# Reshaping a minibinder against a DUF302 protein

The target is a DUF302 domain-containing protein from a Bdellovibrionales bacterium. The surface covered by the binder joins a stretch of strands, rich in leucine and valine, to a helical region bearing a tryptophan, with acidic side chains among the nonpolar ones.

Target sequence: MKLLLTLLVAGMFNAPTAWSAAGLVSVASQNDVQRTVDLLKQKAKTFGFEVVLVLDNASKTKDKKHGKLLLLDNPKHEWPLLSKSDTIGVDLPLKVLTFADKEGQVWMTYMDPRSIAARHNVSDSDEAEKLADALSSLTLVAATGKRQN

Starting design, a helical minibinder of 66 residues: DVVAELERLAESASPKERRILNFFKRQLESAQAFLSHADDDELIEQGREVYRAYAKRAVRYMKYLR

Backbone model:
Amino acid sequence: MKLLLTLLVAGMFNAPTAWSAAGLVSVASQNDVQRTVDLLKQKAKTFGFEVVLVLDNASKTKDKKHGKLLLLDNPKHEWPLLSKSDTIGVDLPLKVLTFADKEGQVWMTYMDPRSIAARHNVSDSDEAEKLADALSSLTLVAATGKRQN
Amino acid sequence: DVVAELERLAESASPKERRILNFFKRQLESAQAFLSHADDDELIEQGREVYRAYAKRAVRYMKYLR
Repeated sequence: MKLLLTLLVAGMFNAPTAWSAAGLVSVASQNDVQRTVDLLKQKAKTFGFEVVLVLDNASKTKDKKHGKLLLLDNPKHEWPLLSKSDTIGVDLPLKVLTFADKEGQVWMTYMDPRSIAARHNVSDSDEAEKLADALSSLTLVAATGKRQN
Repeated sequence: DVVAELERLAESASPKERRILNFFKRQLESAQAFLSHADDDELIEQGREVYRAYAKRAVRYMKYLR
């Protein structure tokens, strides 16, 4: 059974390079795009966020209707980050992209606030840790939430 | 004019405050630049919506400073 062992080793070789290099967090949603976004909007305030804007990138052409970009504000933690770096504003406000992939699986993806802070040399940031925890909690709720009546 | 007010406040702001004021100014300028190149009604409306959202955030920060 040497062939099976070789396939397992090859699989491990390809595993996580894109994940570790990107700083991206991807969360699989049990809900469709619209419901996932509705839950993100509904629950944002619970985790300290205000929804600044929802951008819909599907209306221009029929073949690009699968994603919504949510911009999230948290002045309590974002203003201190902005005050510490001339460049971190390139990555703020925080953004969550919700989209359906080719197989129909819905994802939320965002840049980890800790990775954002690190790339702008704002190391050891309690603000970035709190934003990361809040986004993780918000996206988990949106991924697993059920319809409310 | 929100950009003009951001510029005025930045002249006398601390270094930390100036970074935040400049961040909001750059956001508004990016929306203005987008609008200057938008060539259909849907893109124009998107750009205006972005500008309004960015302006609201800038005004919120300027009120905090006062």

The binder's second helix lies against target Trp79, Leu82, Ser83 and the loop holding Asp86. Its third helix crosses target Glu50, Val52, Leu53 and Asp73 on the strands and also reaches Trp79. All structures and outcomes here come from computational prediction, not from an assay.

## Round 1: p.Arg60Lys

With p.Arg60Lys, the binder ranks about level with the starting design, which is kept. Arg60, on the third helix, forms salt bridges with target Glu50 and Asp73. Lysine keeps the bridge to Glu50, loses the one to Asp73 and rests against target Trp79, apparently an even exchange.

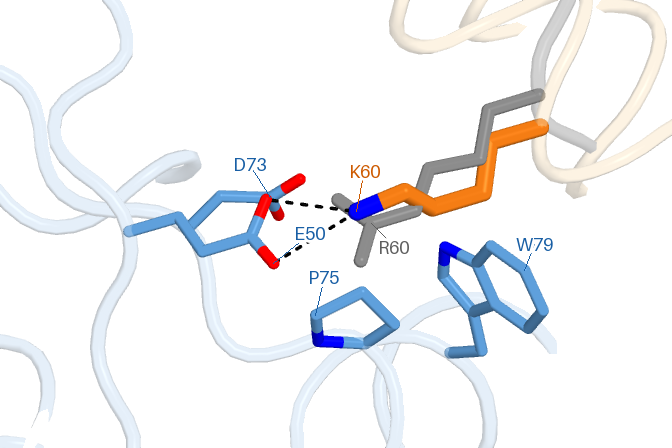
Binder p.Arg60Lys, with the old side chain in gray, the new one in orange, and target Glu50, Asp73, Pro75 and Trp79 in blue. The close-ups each come from a single predicted structure, whose polar contacts are dashed; only those that persist from model to model count as bonds in the text.

## Round 2: p.Tyr61Trp

The mutation p.Tyr61Trp ranks far worse than the starting design and is dropped. Tyr61, on the third helix, lies against target Trp79, but with tryptophan in its place the binder cannot be positioned reliably. The larger ring may not fit, though there are no dependable new contacts to confirm this.

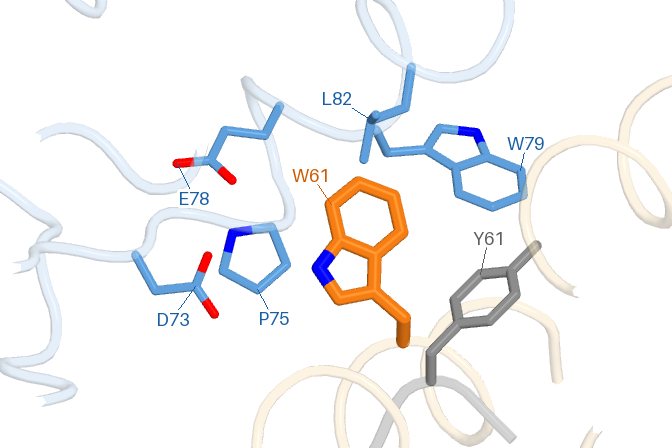
Binder p.Tyr61Trp, with target Asp73, Pro75, Glu78, Trp79 and Leu82.

## Round 3: p.Ala53Leu

The p.Ala53Leu variant comes out far behind in the prediction, so the starting design stays. Binder Ala53, on the third helix, meets the target's own Leu53 with just a methyl group. After the mutation, the modelled complex is uncertain. A nonpolar neighbor does not guarantee room for a larger nonpolar side chain, and this spot is probably tight.

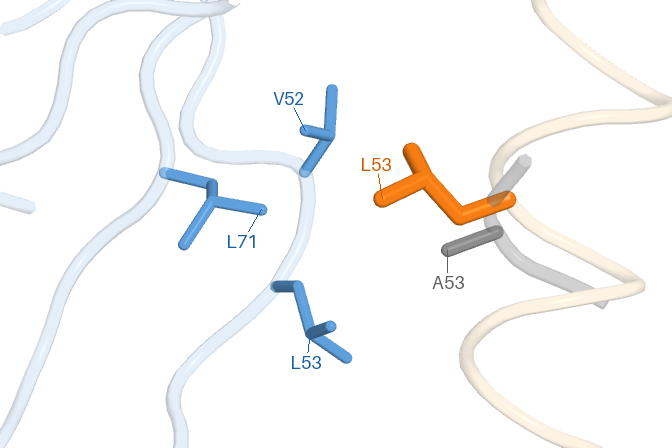
Binder p.Ala53Leu, with target Val52, Leu53 and Leu71.

## Round 4: p.Arg57Ser

Carrying p.Arg57Ser, the binder ranks worse than the starting design, and the change is discarded. Arg57, on the third helix, stretches across target Val52, Asp73 and Pro93 and pairs its charge with Asp73. Serine offers only a hydrogen bond to Asp73. Elsewhere, binder Gln46 gains contact with target Leu55, while binder Glu49 loses target Leu53. Serine seems too short to cover the surface that arginine reaches.

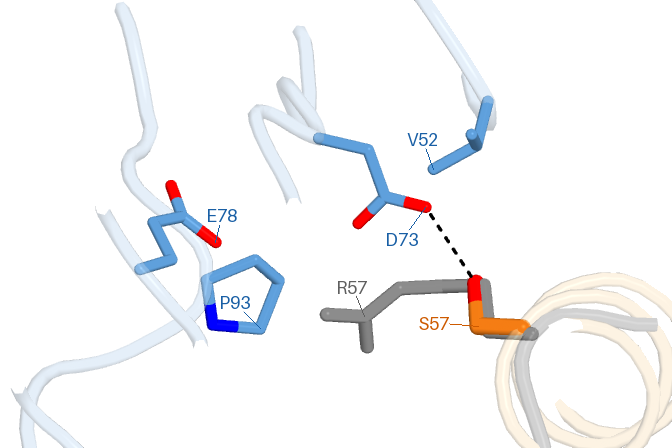
Binder p.Arg57Ser, with target Val52, Asp73, Glu78 and Pro93.

## Round 5: p.Phe23Leu + p.Glu49Arg + p.Ala53Val

Together, p.Phe23Leu + p.Glu49Arg + p.Ala53Val rank far worse than the starting design and are not kept. Beforehand, the ring of Phe23 on the second helix sits against target Leu82, Gly89 and Leu92, while binder Glu49 and Ala53 touch target Leu53. The variant has no trustworthy placement. Losing the ring, reversing a charge or adding a branched side chain could each contribute.

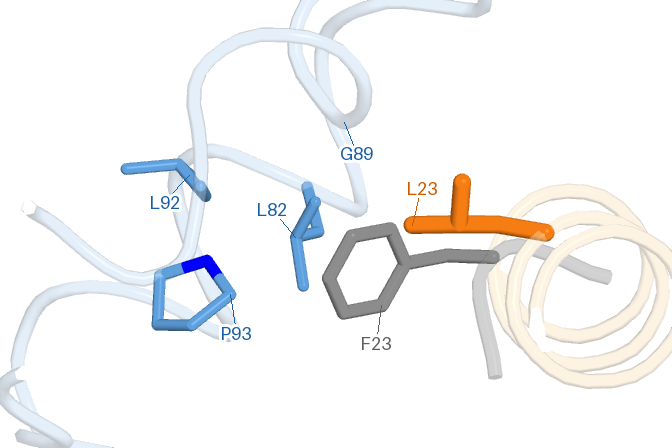
Binder p.Phe23Leu, with target Leu82, Gly89, Leu92 and Pro93.

## Round 6: p.Arg19His + p.Asp40Trp + p.Arg57Asn

The combination p.Arg19His + p.Asp40Trp + p.Arg57Asn falls far behind the starting design and is set aside. It removes the arginines that pair with target Asp86 (binder Arg19) and Asp73 (binder Arg57), whereas Asp40, in a binder loop, has no stable contact to lose. The prediction no longer settles on an arrangement. The arginine losses are plausible causes, but the three effects cannot be separated.

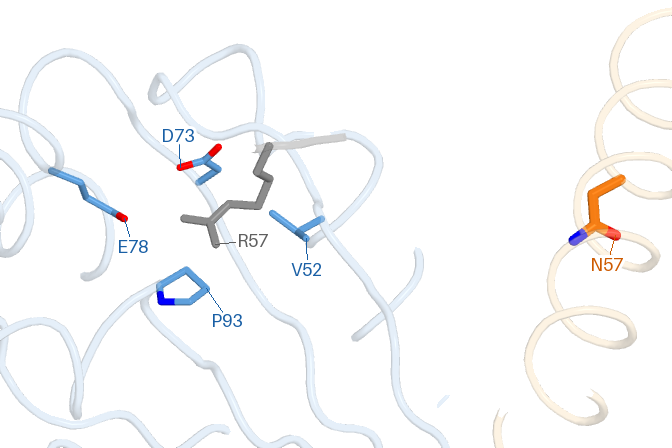
Binder p.Arg57Asn, overlaid on the earlier design's pose, with target Val52, Asp73, Glu78 and Pro93.

## Round 7: p.Arg57Met

With p.Arg57Met, the binder ranks far better than the starting design and becomes the best design so far. Methionine gives up the salt bridge but still touches target Val52, Asp73 and Pro93. Nearby, binder Tyr54 now meets target Leu71 and Pro93, and binder Ala53 reaches target Val52, although binder Glu49 loses target Leu53.

Set beside the serine of round 4, this suggests that the position needs reach more than charge. A long, flexible, nonpolar side chain suits valine and proline, and may let the helix settle more snugly on the strands.

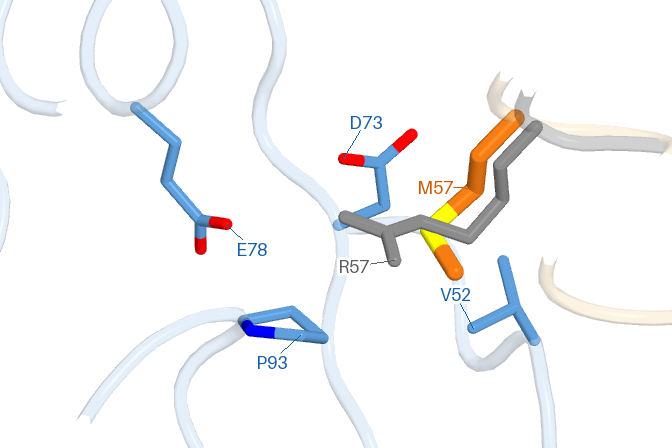
Binder p.Arg57Met, with target Val52, Asp73, Glu78 and Pro93.

## Round 8: p.Ala53Gln

The mutation p.Ala53Gln comes out behind the best design so far, and alanine is retained. Glutamine touches target Val52 and Leu53, just as alanine does. However, binder Tyr54 loses target Leu71, and binder Lys56 loses a salt bridge with target Glu50. The longer side chain may nudge the helix away, so that the cost appears at its neighbors.

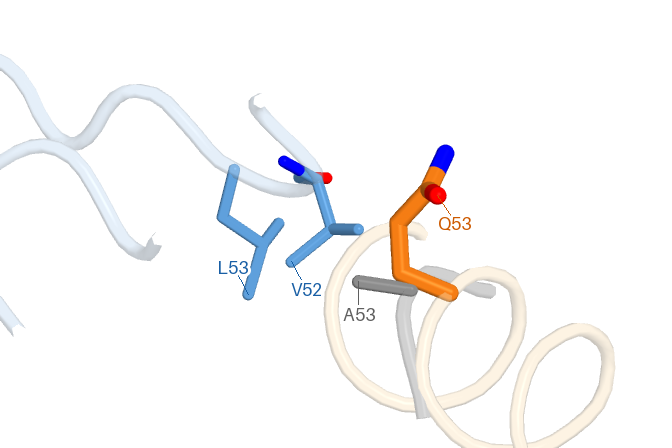
Binder p.Ala53Gln, with target Val52 and Leu53.

## Round 9: p.Tyr64Phe

After p.Tyr64Phe, the ranking is essentially unchanged, and the best design so far keeps its tyrosine. Either ring, late in the third helix, leans on target Trp79, which suggests that the hydroxyl group adds little.

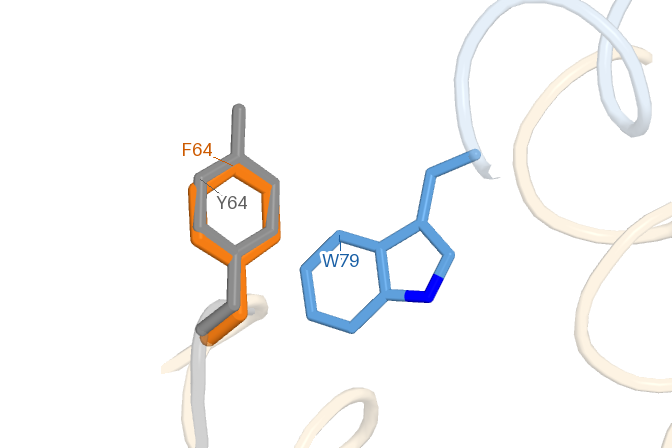
Binder p.Tyr64Phe, with target Trp79.

## Round 10: p.Lys16Gly + p.Lys56Tyr + p.Arg60Lys

The combination p.Lys16Gly + p.Lys56Tyr + p.Arg60Lys comes out ahead in the prediction, and all three join Met57 in the best design so far. On the second helix, Lys16 rests on target Ser83, which glycine only grazes. On the third, Tyr56 replaces a salt bridge to target Glu50 with a hydrogen bond and lies against Glu50 and Val52. Binder Lys60 reproduces the arginine's bridges to target Glu50 and Asp73 and its contact with Trp79.

The tyrosine's added packing is an attractive explanation, since p.Arg60Lys makes little difference in round 1. No variant tests Tyr56 alone, however, so the gain belongs to the set.

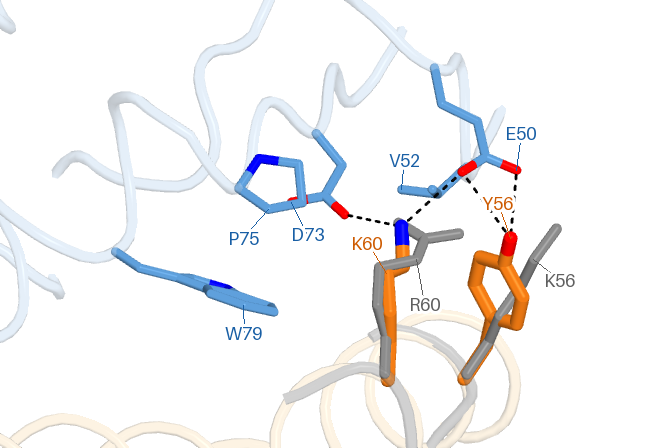
Binder p.Arg60Lys and p.Lys56Tyr, with target Glu50, Val52, Asp73, Pro75 and Trp79.

## Round 11: p.Arg19His

On its own, p.Arg19His ranks worse than the best design so far and is not adopted. Like arginine, histidine at this second-helix position makes a hydrogen bond to the backbone of target Ser83 and touches Ser83, Ser85 and Asp86. What disappears is the salt bridge to Asp86, as expected for a mostly uncharged side chain, and that probably explains the drop.

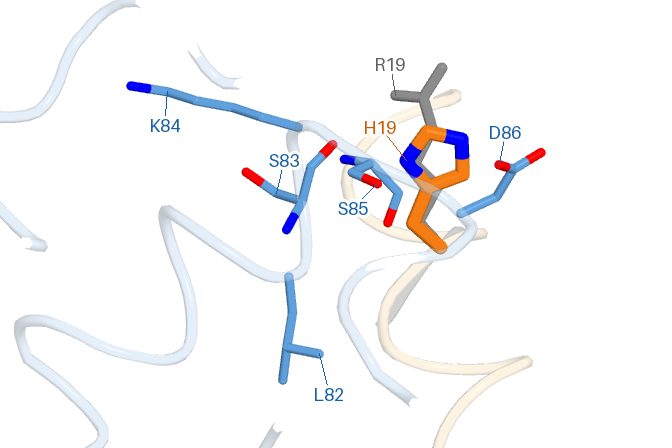
Binder p.Arg19His, with target Leu82 through Asp86.

## Round 12: p.Arg19Leu

The p.Arg19Leu variant comes out behind the best design so far, so arginine stays. Leucine still touches target Ser83, Ser85 and Asp86 but makes neither the hydrogen bond nor the salt bridge. Both single replacements preserve packing and lose the charge pair, pointing to a role for positive charge here.

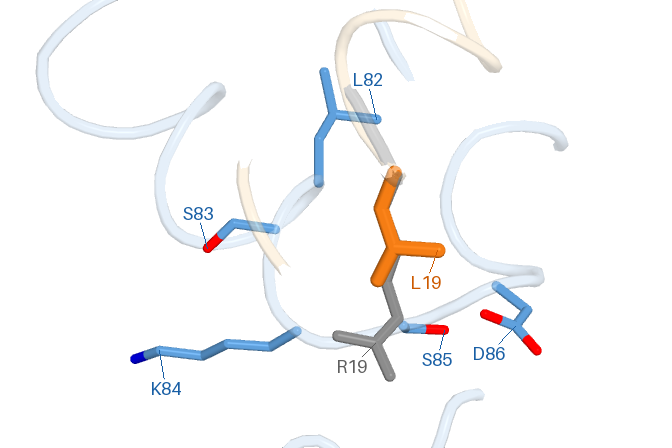
Binder p.Arg19Leu, with target Leu82 through Asp86.

## Round 13: p.Ile20Ser

With p.Ile20Ser, the binder ranks far worse than the best design so far, which stands. Ile20, on the second helix, nestles against target Trp79, Leu82 and Ser83. With serine, the binder's position becomes uncertain. A small polar group is likely a poor substitute for branched hydrocarbon on this largely nonpolar patch.

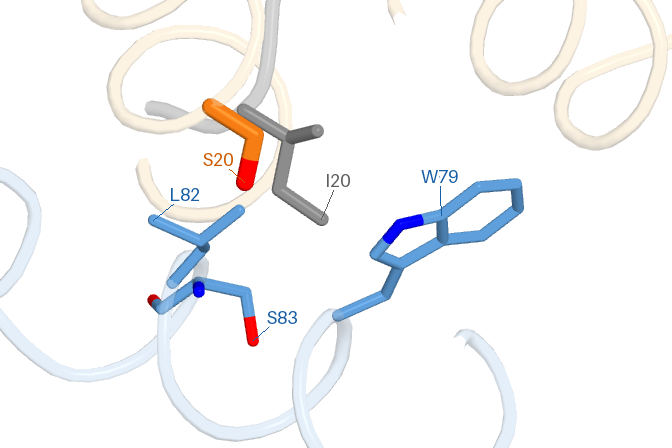
Binder p.Ile20Ser, with target Trp79, Leu82 and Ser83.

## Round 14: p.Arg26Met + p.Ala53Leu + p.Tyr61Glu

Introducing p.Arg26Met + p.Ala53Leu + p.Tyr61Glu leaves the binder far behind the best design so far, and none is carried forward. Beforehand, binder Arg26 only brushes target Asp86, while binder Ala53 and Tyr61 meet target Leu53 and Trp79, respectively. No reliable complex emerges afterward. Round 3 suggests that p.Ala53Leu could be enough to cause this, though trading an aromatic ring for an acid may also hurt.

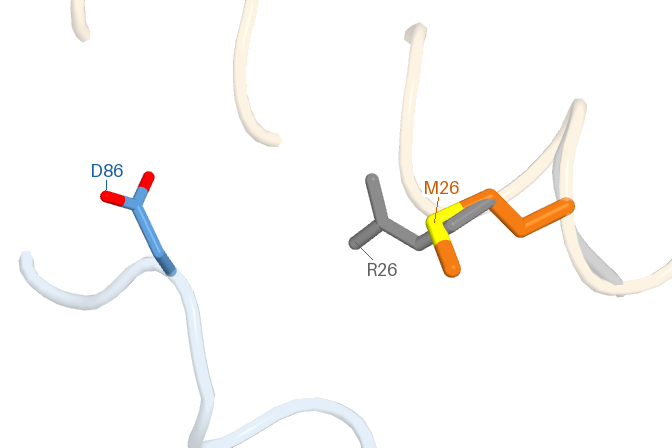
Binder p.Arg26Met, overlaid on the earlier design's pose, with target Asp86.

## Round 15: p.Ile20Asn + p.Gln27Glu + p.Ala53Arg

The set p.Ile20Asn + p.Gln27Glu + p.Ala53Arg ranks far worse than the best design so far and is dropped. Its placement is too doubtful for contacts to be read. Binder Gln27 has only a glancing contact with target Gly89 to lose. The other mutations echo earlier setbacks, with a polar residue facing target Trp79 and Leu82 and a bulky one facing target Leu53, but their shares are unknown.

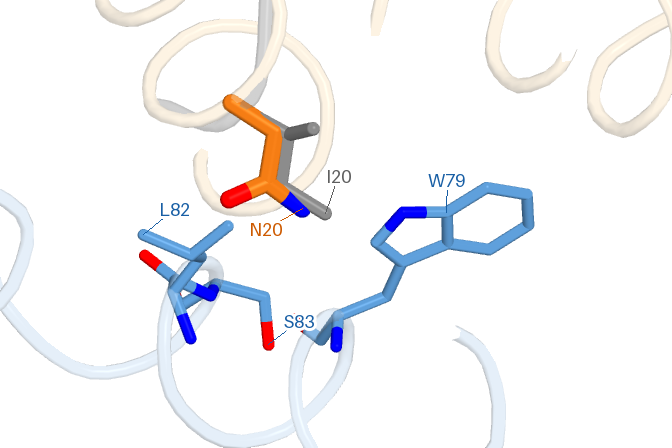
Binder p.Ile20Asn, overlaid on the earlier design's pose, with target Trp79, Leu82 and Ser83.

## Round 16: p.Glu49Ile + p.Ala53Glu + p.Tyr54Phe

With p.Glu49Ile + p.Ala53Glu + p.Tyr54Phe, the binder comes out far behind, leaving the best design so far unchanged. Binder position 49 stays at the fringe of the interface. Binder Glu53 touches target Val52 as well as Leu53, while binder Phe54 keeps target Pro93 but loses Leu71. Elsewhere, binder Gln46 parts from target Leu55, and binder Tyr56 loses its hydrogen bond and packing with target Glu50. These losses along the third helix resemble round 8 and may again reflect crowding at position 53, although no mutation is isolated.

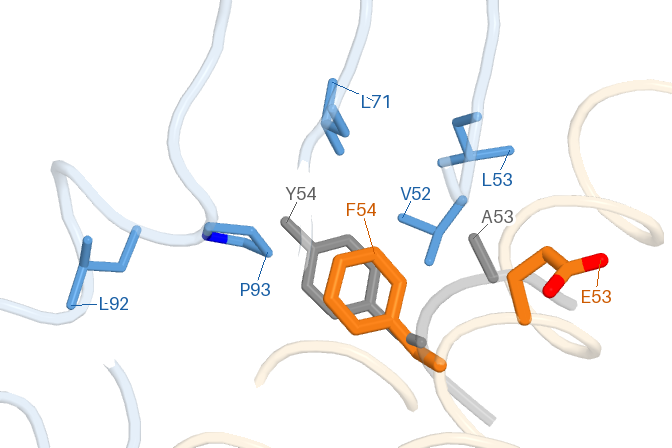
Binder p.Tyr54Phe and p.Ala53Glu, with target Val52, Leu53, Leu71, Leu92 and Pro93.

## The final design and what the target favors

The overall best is the design from round 10, carrying p.Lys16Gly + p.Lys56Tyr + p.Arg57Met + p.Arg60Lys. It ranks far better than the start, and its interface is predicted with confidence.

Final sequence: DVVAELERLAESASPGERRILNFFKRQLESAQAFLSHADDDELIEQGREVYRAYAYMAVKYMKYLR

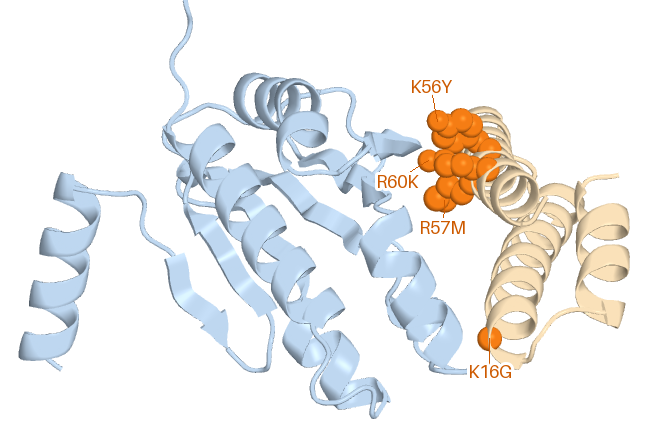
The whole final complex, with the target in pale blue, the binder in pale orange and side chains that differ from the start as orange spheres.

On the binder's second helix, the predictions favor arginine at 19 to pair with target Asp86, and a substantial nonpolar side chain at 20 against target Trp79 and Leu82. Binder Phe23 covers target Leu82, Gly89 and Leu92, though it is never tested alone.

On the third helix, they favor small alanine at 53 and long, uncharged methionine at 57, with Tyr54 reaching target Leu71 and Pro93. Binder Tyr56 is supported only as part of a set. Either lysine or arginine serves at 60 beside target Glu50 and Asp73. Against target Trp79, the binder does well with tyrosine at 61 and either tyrosine or phenylalanine at 64.

The predictions argue against enlarging binder positions 53 or 61, placing short polar side chains at 20 or 57, and removing the positive charge at 19.